Scientist: How does a nanobody grip a mostly helical surface where small alanines lie among charged side chains? The target is a stress-response A/B barrel domain-containing protein from Gammaproteobacteria.

Target: MIRHILLIAFKPDTKPARIDAVRTAFLAIPHQVSGVTAVEWGENDSPEGRDDGFTHTVLMTFADEAARQRYLPHPDHDALKAIFRPVLARIIVLDYTLQAGDAVTV

Starting nanobody: EVQVVESGGGLVQPGGSLRLSCAASGFPSGIIPFLYGWYRQAPGNQHERVAIIYFDGDTWYPDSVKGRFTISRDNAKNTGYLQMNSLKSEDTAVYYCATLIRTSSSKASFYWGQGTQVTVSS

Backbone model:
Amino acid sequence: MIRHILLIAFKPDTKPARIDAVRTAFLAIPHQVSGVTAVEWGENDSPEGRDDGFTHTVLMTFADEAARQRYLPHPDHDALKAIFRPVLARIIVLDYTLQAGDAVTV
Amino acid sequence: EVQVVESGGGLVQPGGSLRLSCAASGFPSGIIPFLYGWYRQAPGNQHERVAIIYFDGDTWYPDSVKGRFTISRDNAKNTGYLQMNSLKSEDTAVYYCATLIRTSSSKASFYWGQGTQVTVSS
């Protein structure tokens, strides 16, 4: 199971409708790309003052490496990038493969 | 079933014009496409973004076509249009329309047409 994490800062004066288009495009991906099992969209509400100006986050889950390899060149990923990149000021992308013992659920 | 059909491609001389159409159908009444996007692919290349129009009429273009191409939409007909003026040989490609149809706050899908060939040659 692979986690794909995006921290997003939009360009100044980006219209809310453009941000909503980005959100909608991300949330479409699990319905169209086999093995993308979850997408979450979040507006940053951290009270700690350590967010470095990032305002939004996306958490995407791939079932396995094959799912990630289907997503990266997928036409829907290309369409998403076309919507996203014109309004993007900064992004940090982190991926990790979840290992046995690295998660606890209570 | 949702369908997207492009039309209006063809052969044109440099400096000429074409108008592409993207007809979307097969989704519930009262829903309009959230956006129309036009993309193009020449042989051996990845998809290149050409134009986007959002449900509120806002538009985006890359520098390579800005001032020459105009995207528009008719919500009553669920159709997007790409007016291409001052065409150059480097505009030769298969042009694809994609729509984003949102049926709920958490359910949306991209739909692609089959493509229409645009050839610009002297």

Colleague: All structures and outcomes here are computed, and none is confirmed by experiment. Numbering is sequential along each chain, with no antibody scheme. Each trial is compared with the parent, the best design so far.

Scientist: The binder's Phe110, in CDR3, rests against target Ala25, Ala28, Asp76, Ala79 and Ile83. Explain what F110H does to binding.

Colleague: It is predicted to impair binding severely, and no reliable pose emerges. Histidine is probably too polar for this largely nonpolar patch.

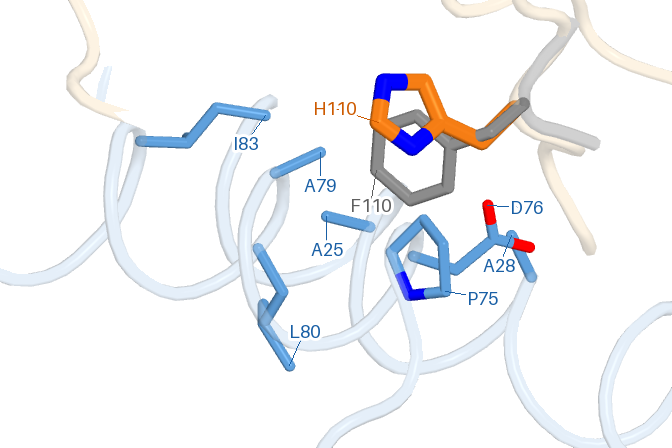
F110H laid onto the parent's pose, with the old side chain gray, the new one orange and target residues, including Ala25, Ala79 and Ile83, blue. In every panel, a dashed line is a polar contact in that particular model; some don't hold up in repeat predictions, and the text doesn't count them.

Scientist: CDR3's Leu100 lies against target Thr24 and Ala25. Is the L100Y version a better binder than the parent?

Colleague: No, it's predicted to be far poorer. Its placement is uncertain, but tyrosine may be too bulky so close to the helix.

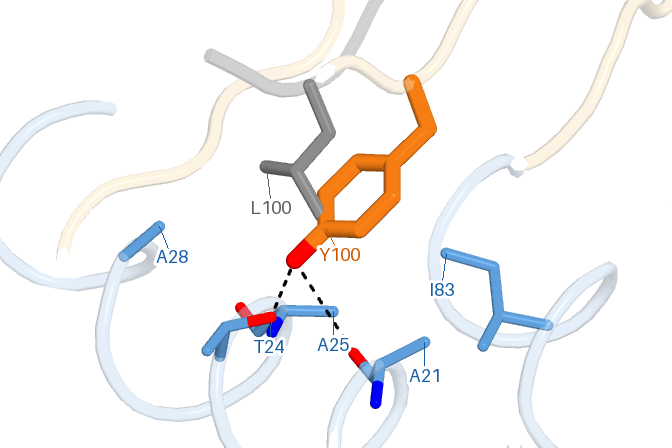
L100Y with target Ala21, Thr24 and Ala25.

Scientist: Tyr54 in CDR2 contacts target Arg18 and Ala21, hydrogen bonding to the arginine. Does Y54W leave binding intact?

Colleague: No, predicted binding falls sharply. There is no dependable pose, though the larger indole ring plausibly lacks room.

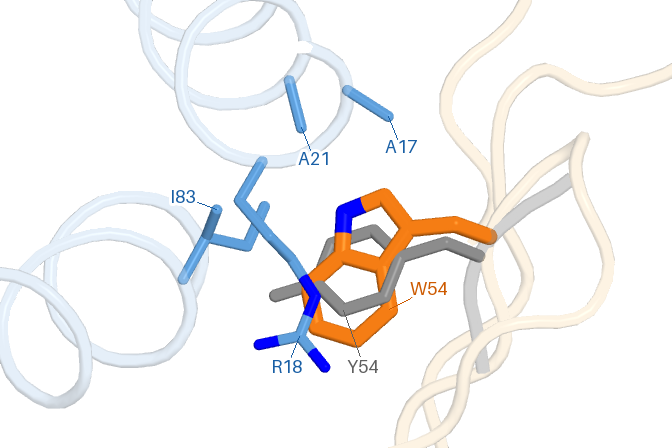
Y54W with target Ala17, Arg18, Ala21 and Ile83.

Scientist: CDR2's Asp56 only grazes target Ala17. What does D56I do?

Colleague: It greatly weakens modelled binding and leaves the pose unresolved. That faint contact doesn't explain the loss; aspartate might support the loop's shape or complement nearby positive charge.

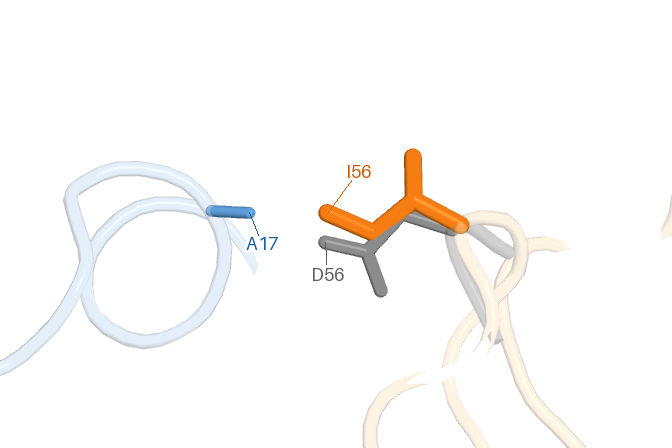
D56I laid onto the parent's pose, with target Ala17.

Scientist: Asp58, also in CDR2, forms salt bridges with target Lys15 and Arg18. Does D58Y make a better binder?

Colleague: No, a much poorer one in the prediction, with no trustworthy placement. Tyrosine cannot supply the negative charge for those bridges, which likely matters.

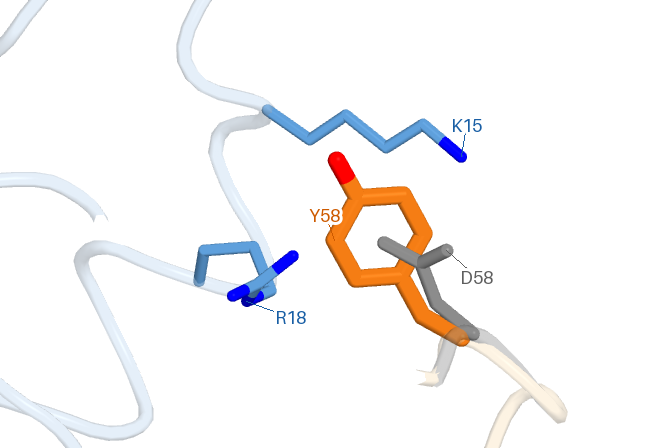
D58Y laid onto the parent's pose, with target Lys15 and Arg18.

Scientist: Phe34 in CDR1 leans on target Asp20 and Ala21. Does binding hold up with F34L?

Colleague: No, it's expected to weaken, and the pose is uncertain. In this parent, leucine may not replace the contact that the ring provides.

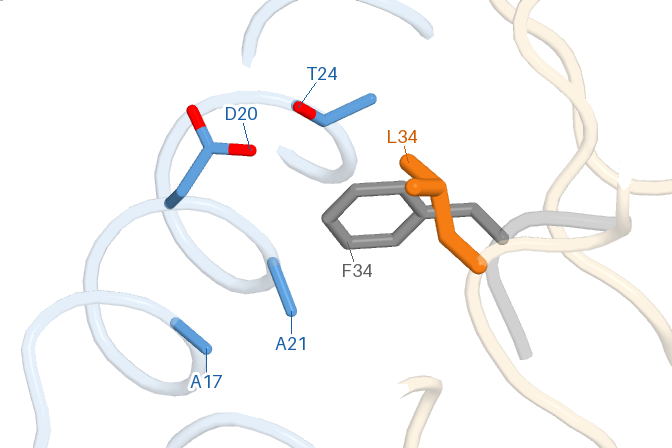
F34L with target Asp20, Ala21 and Thr24.

Scientist: CDR3's Arg102 makes a salt bridge with target Asp20 and touches and hydrogen bonds to Thr24, but sits near the target's positive Arg23. Explain the effect of R102P.

Colleague: It impairs predicted binding, with no clear pose. Proline removes the possible repulsion, but losing the polar bonds and constraining the backbone probably cost more.

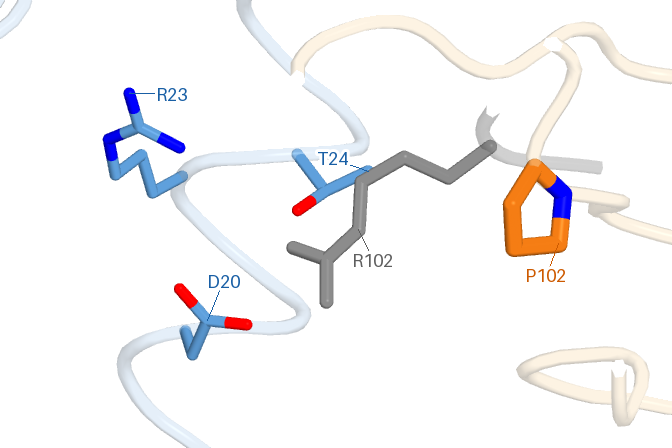
R102P with target Asp20, Arg23 and Thr24.

Scientist: Back to binder Phe110, among the target's alanines, Asp76 and Ile83. Is the F110G version better than the parent?

Colleague: No, it's computed to be far poorer and cannot be placed reliably. Together with the histidine result, this suggests the patch needs both bulk and nonpolar character.

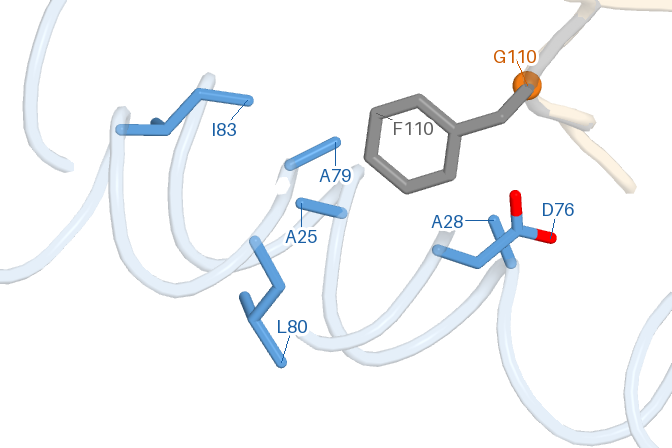
F110G laid onto the parent's pose, with target Ala25, Ala28, Ala79 and Ile83.

Scientist: In CDR3, Ser105 has a backbone hydrogen bond with target Arg23, and Lys107 brushes target His31. Do S105D and K107R together leave binding intact?

Colleague: No, the pair impairs predicted binding. With no settled pose, the cause is unclear, and neither mutation can be blamed alone.

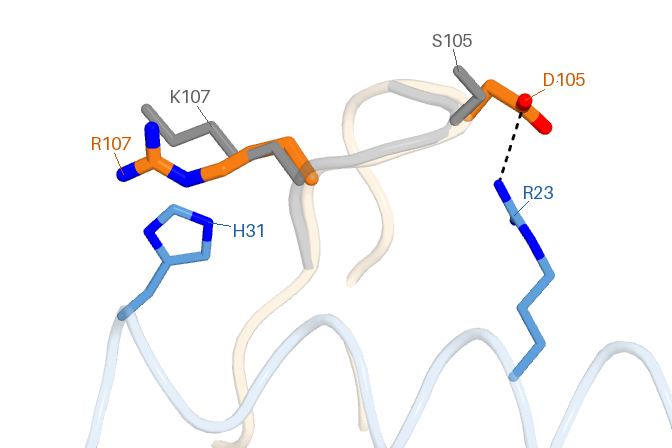
S105D and K107R with target Arg23 and His31.

Scientist: Binder Tyr54 touches target Ala21 and hydrogen bonds to Arg18. What does Y54F, which removes its hydroxyl, do?

Colleague: It leaves predicted binding about unchanged, so the starting design remains the parent. Phe54 meets target Arg18 and Ile83, while binder Arg102 loses its packing against Thr24. Given the tryptophan result, ring size seems more important than the hydrogen bond.

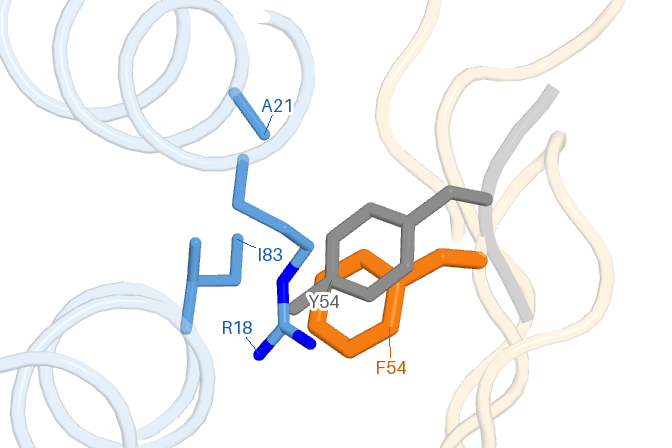
Y54F with target Arg18, Ala21 and Ile83.

Scientist: CDR2's Trp60 sits against target Pro86, and CDR3's Ser109 touches and hydrogen bonds to target Gln32. Is the version with W60D and S109G a better binder?

Colleague: Yes, it's predicted to be far better, and it becomes the parent. Asp60 forms a salt bridge with target Arg18, while Gly109 only skims Ala28 and Gln32. Elsewhere in the binder, Leu100 gains contact with target Ala21, Arg102 loses its bridge to Asp20, and Phe110 draws away from Ala28 and Ile83. The new charge pair or a more flexible CDR3 could be responsible, but this trial doesn't separate them.

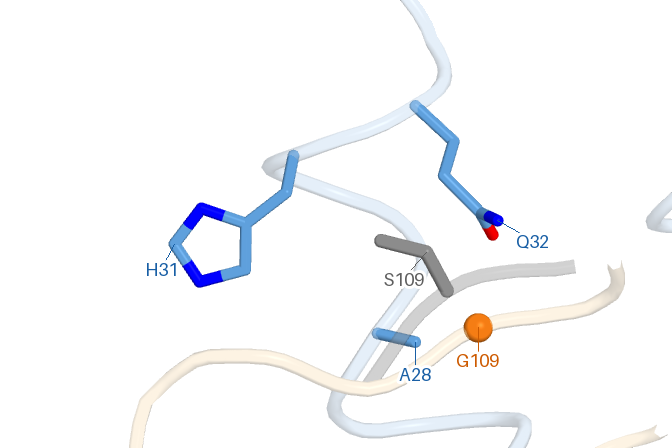
S109G with target Ala28, His31 and Gln32.

Scientist: In this parent, Phe34 contacts target Asp20, Ala21 and Thr24. Does F34H leave binding intact?

Colleague: Yes, essentially untouched in the prediction, and the parent stays. His34 hydrogen bonds to Asp20 and rests on Thr24, and binder Asp56 settles against target Ala17. The polar bond may offset the lost nonpolar contact.

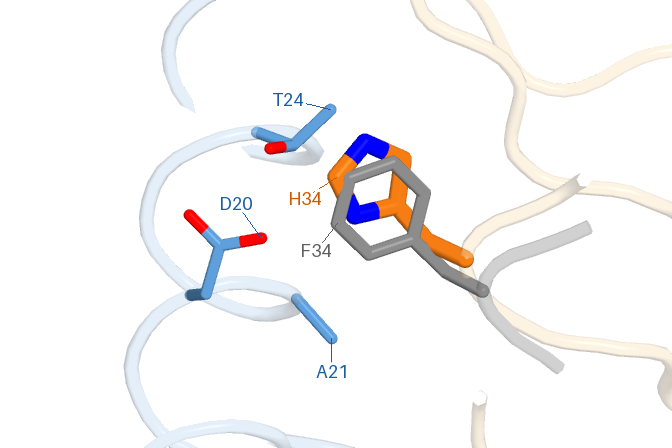
F34H with target Asp20, Ala21 and Thr24.

Scientist: With Phe34 still against those same target residues, explain what F34L does in the current parent.

Colleague: It enhances predicted binding and is carried forward. Leu34 keeps only the contact with Thr24. Binder Arg102 regains its bridge to target Asp20, while binder Asp56 and Ser106 meet target Ala17 and His31, respectively. The same mutation hurts the starting design, so its effect appears to depend on positions 60 and 109; here a smaller side chain may let the surrounding loops settle.

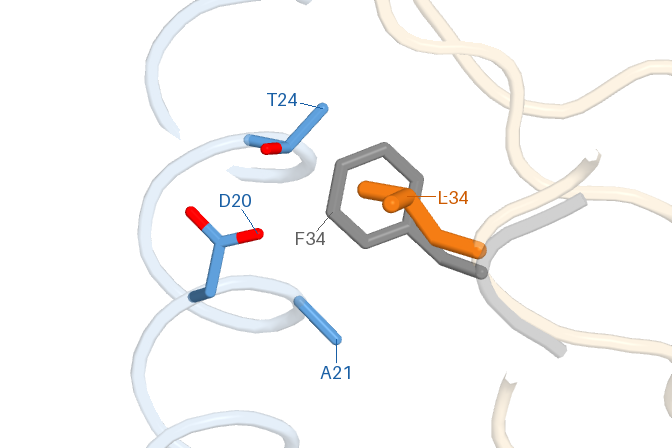
F34L with target Asp20, Ala21 and Thr24.

Scientist: Binder Asp60 now makes only glancing contact with target Arg18, Ala82 and Pro86. Is the D60T version better?

Colleague: No, they're predicted to be on par, so Asp60 stays. Thr60 just reaches Arg18, and binder Tyr54 and Asp56 lose their packing against target Ala21 and Ala17, respectively. Negative charge at position 60 seems dispensable in this parent.

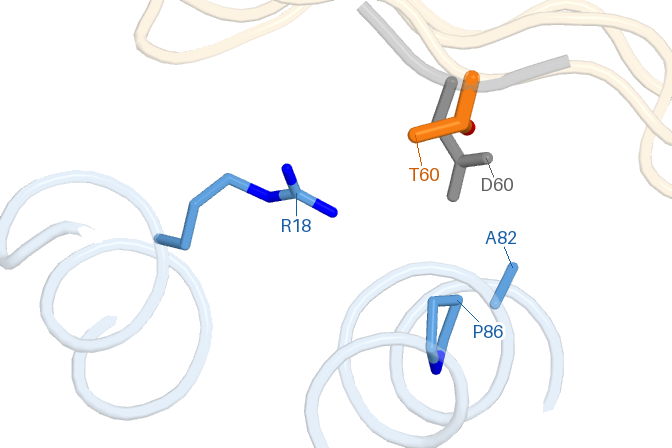
D60T with target Arg18, Ala82 and Pro86.

Scientist: CDR3's Ser106 lies against target His31. Does S106T preserve binding?

Colleague: Yes, computed binding is about the same, and the parent is retained. Thr106 scarcely reaches His31, and binder Asp56 eases off target Ala17, suggesting that these contacts contribute little.

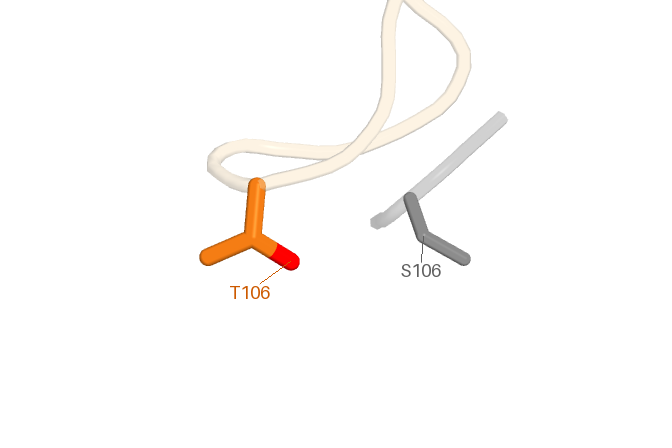
S106T, with the parent laid onto the new pose and no target residue near enough to draw.

Scientist: Binder Gly109 only brushes target Ala28. What does G109M do to binding?

Colleague: It enhances modelled binding and is kept. Met109 lies against target Gln32. The binder's framework His47 gains packing and a hydrogen bond with target Asp78, and Asp60 meets target Pro86. Binder Tyr54, Asp56 and Asp58 lose packing against target Ile83, Ala17 and Lys15, respectively. The long, flexible methionine probably adds contact surface and may shift how the binder sits.

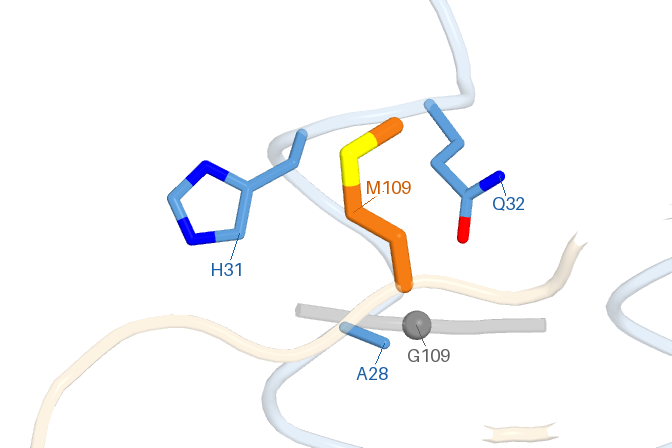
G109M with target Ala28, His31 and Gln32.

Scientist: Which design is best overall?

Colleague: That last variant, which carries F34L, W60D and S109M, the latter by way of glycine. It is predicted to bind far better than the start, and its interface is modelled with confidence.

Final nanobody: EVQVVESGGGLVQPGGSLRLSCAASGFPSGIIPLLYGWYRQAPGNQHERVAIIYFDGDTDYPDSVKGRFTISRDNAKNTGYLQMNSLKSEDTAVYYCATLIRTSSSKAMFYWGQGTQVTVSS

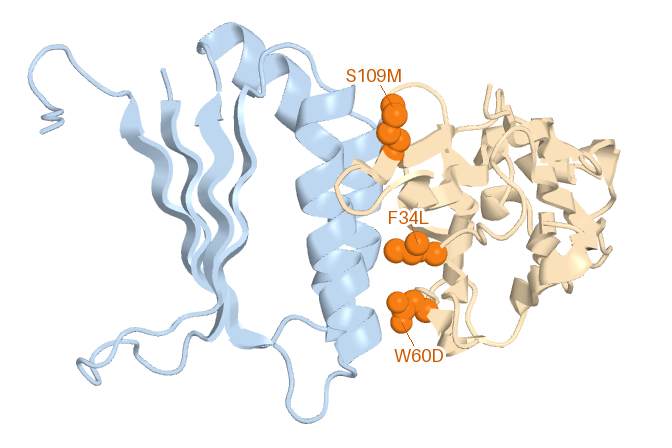
The whole final complex, with the target pale blue, the binder pale orange and side chains that differ from the start as orange spheres.

Scientist: What does this target want from a binder?

Colleague: The predictions favor well-fitted nonpolar side chains over its alanine-rich helices. Binder Phe110 covers the patch around target Ala25, Ala79 and Ile83, Leu100 lies on Thr24 and Ala25, and tyrosine or phenylalanine at position 54 meets Arg18. Binder Leu35, Tyr39, Ile52 and Trp112 extend that surface, though no trial varies them.

Around it, they favor complementary charges: binder Asp56 and Asp58 facing target Lys15 and Arg18, and binder Arg102 facing Asp20. In the later parents, position 60 accepts aspartate or threonine, leucine suits position 34, and methionine beats glycine at 109.

They disfavor a polar or absent side chain at 110, larger rings at 54 or 100, hydrophobic replacements for Asp56 or Asp58, proline at 102, and S105D combined with K107R.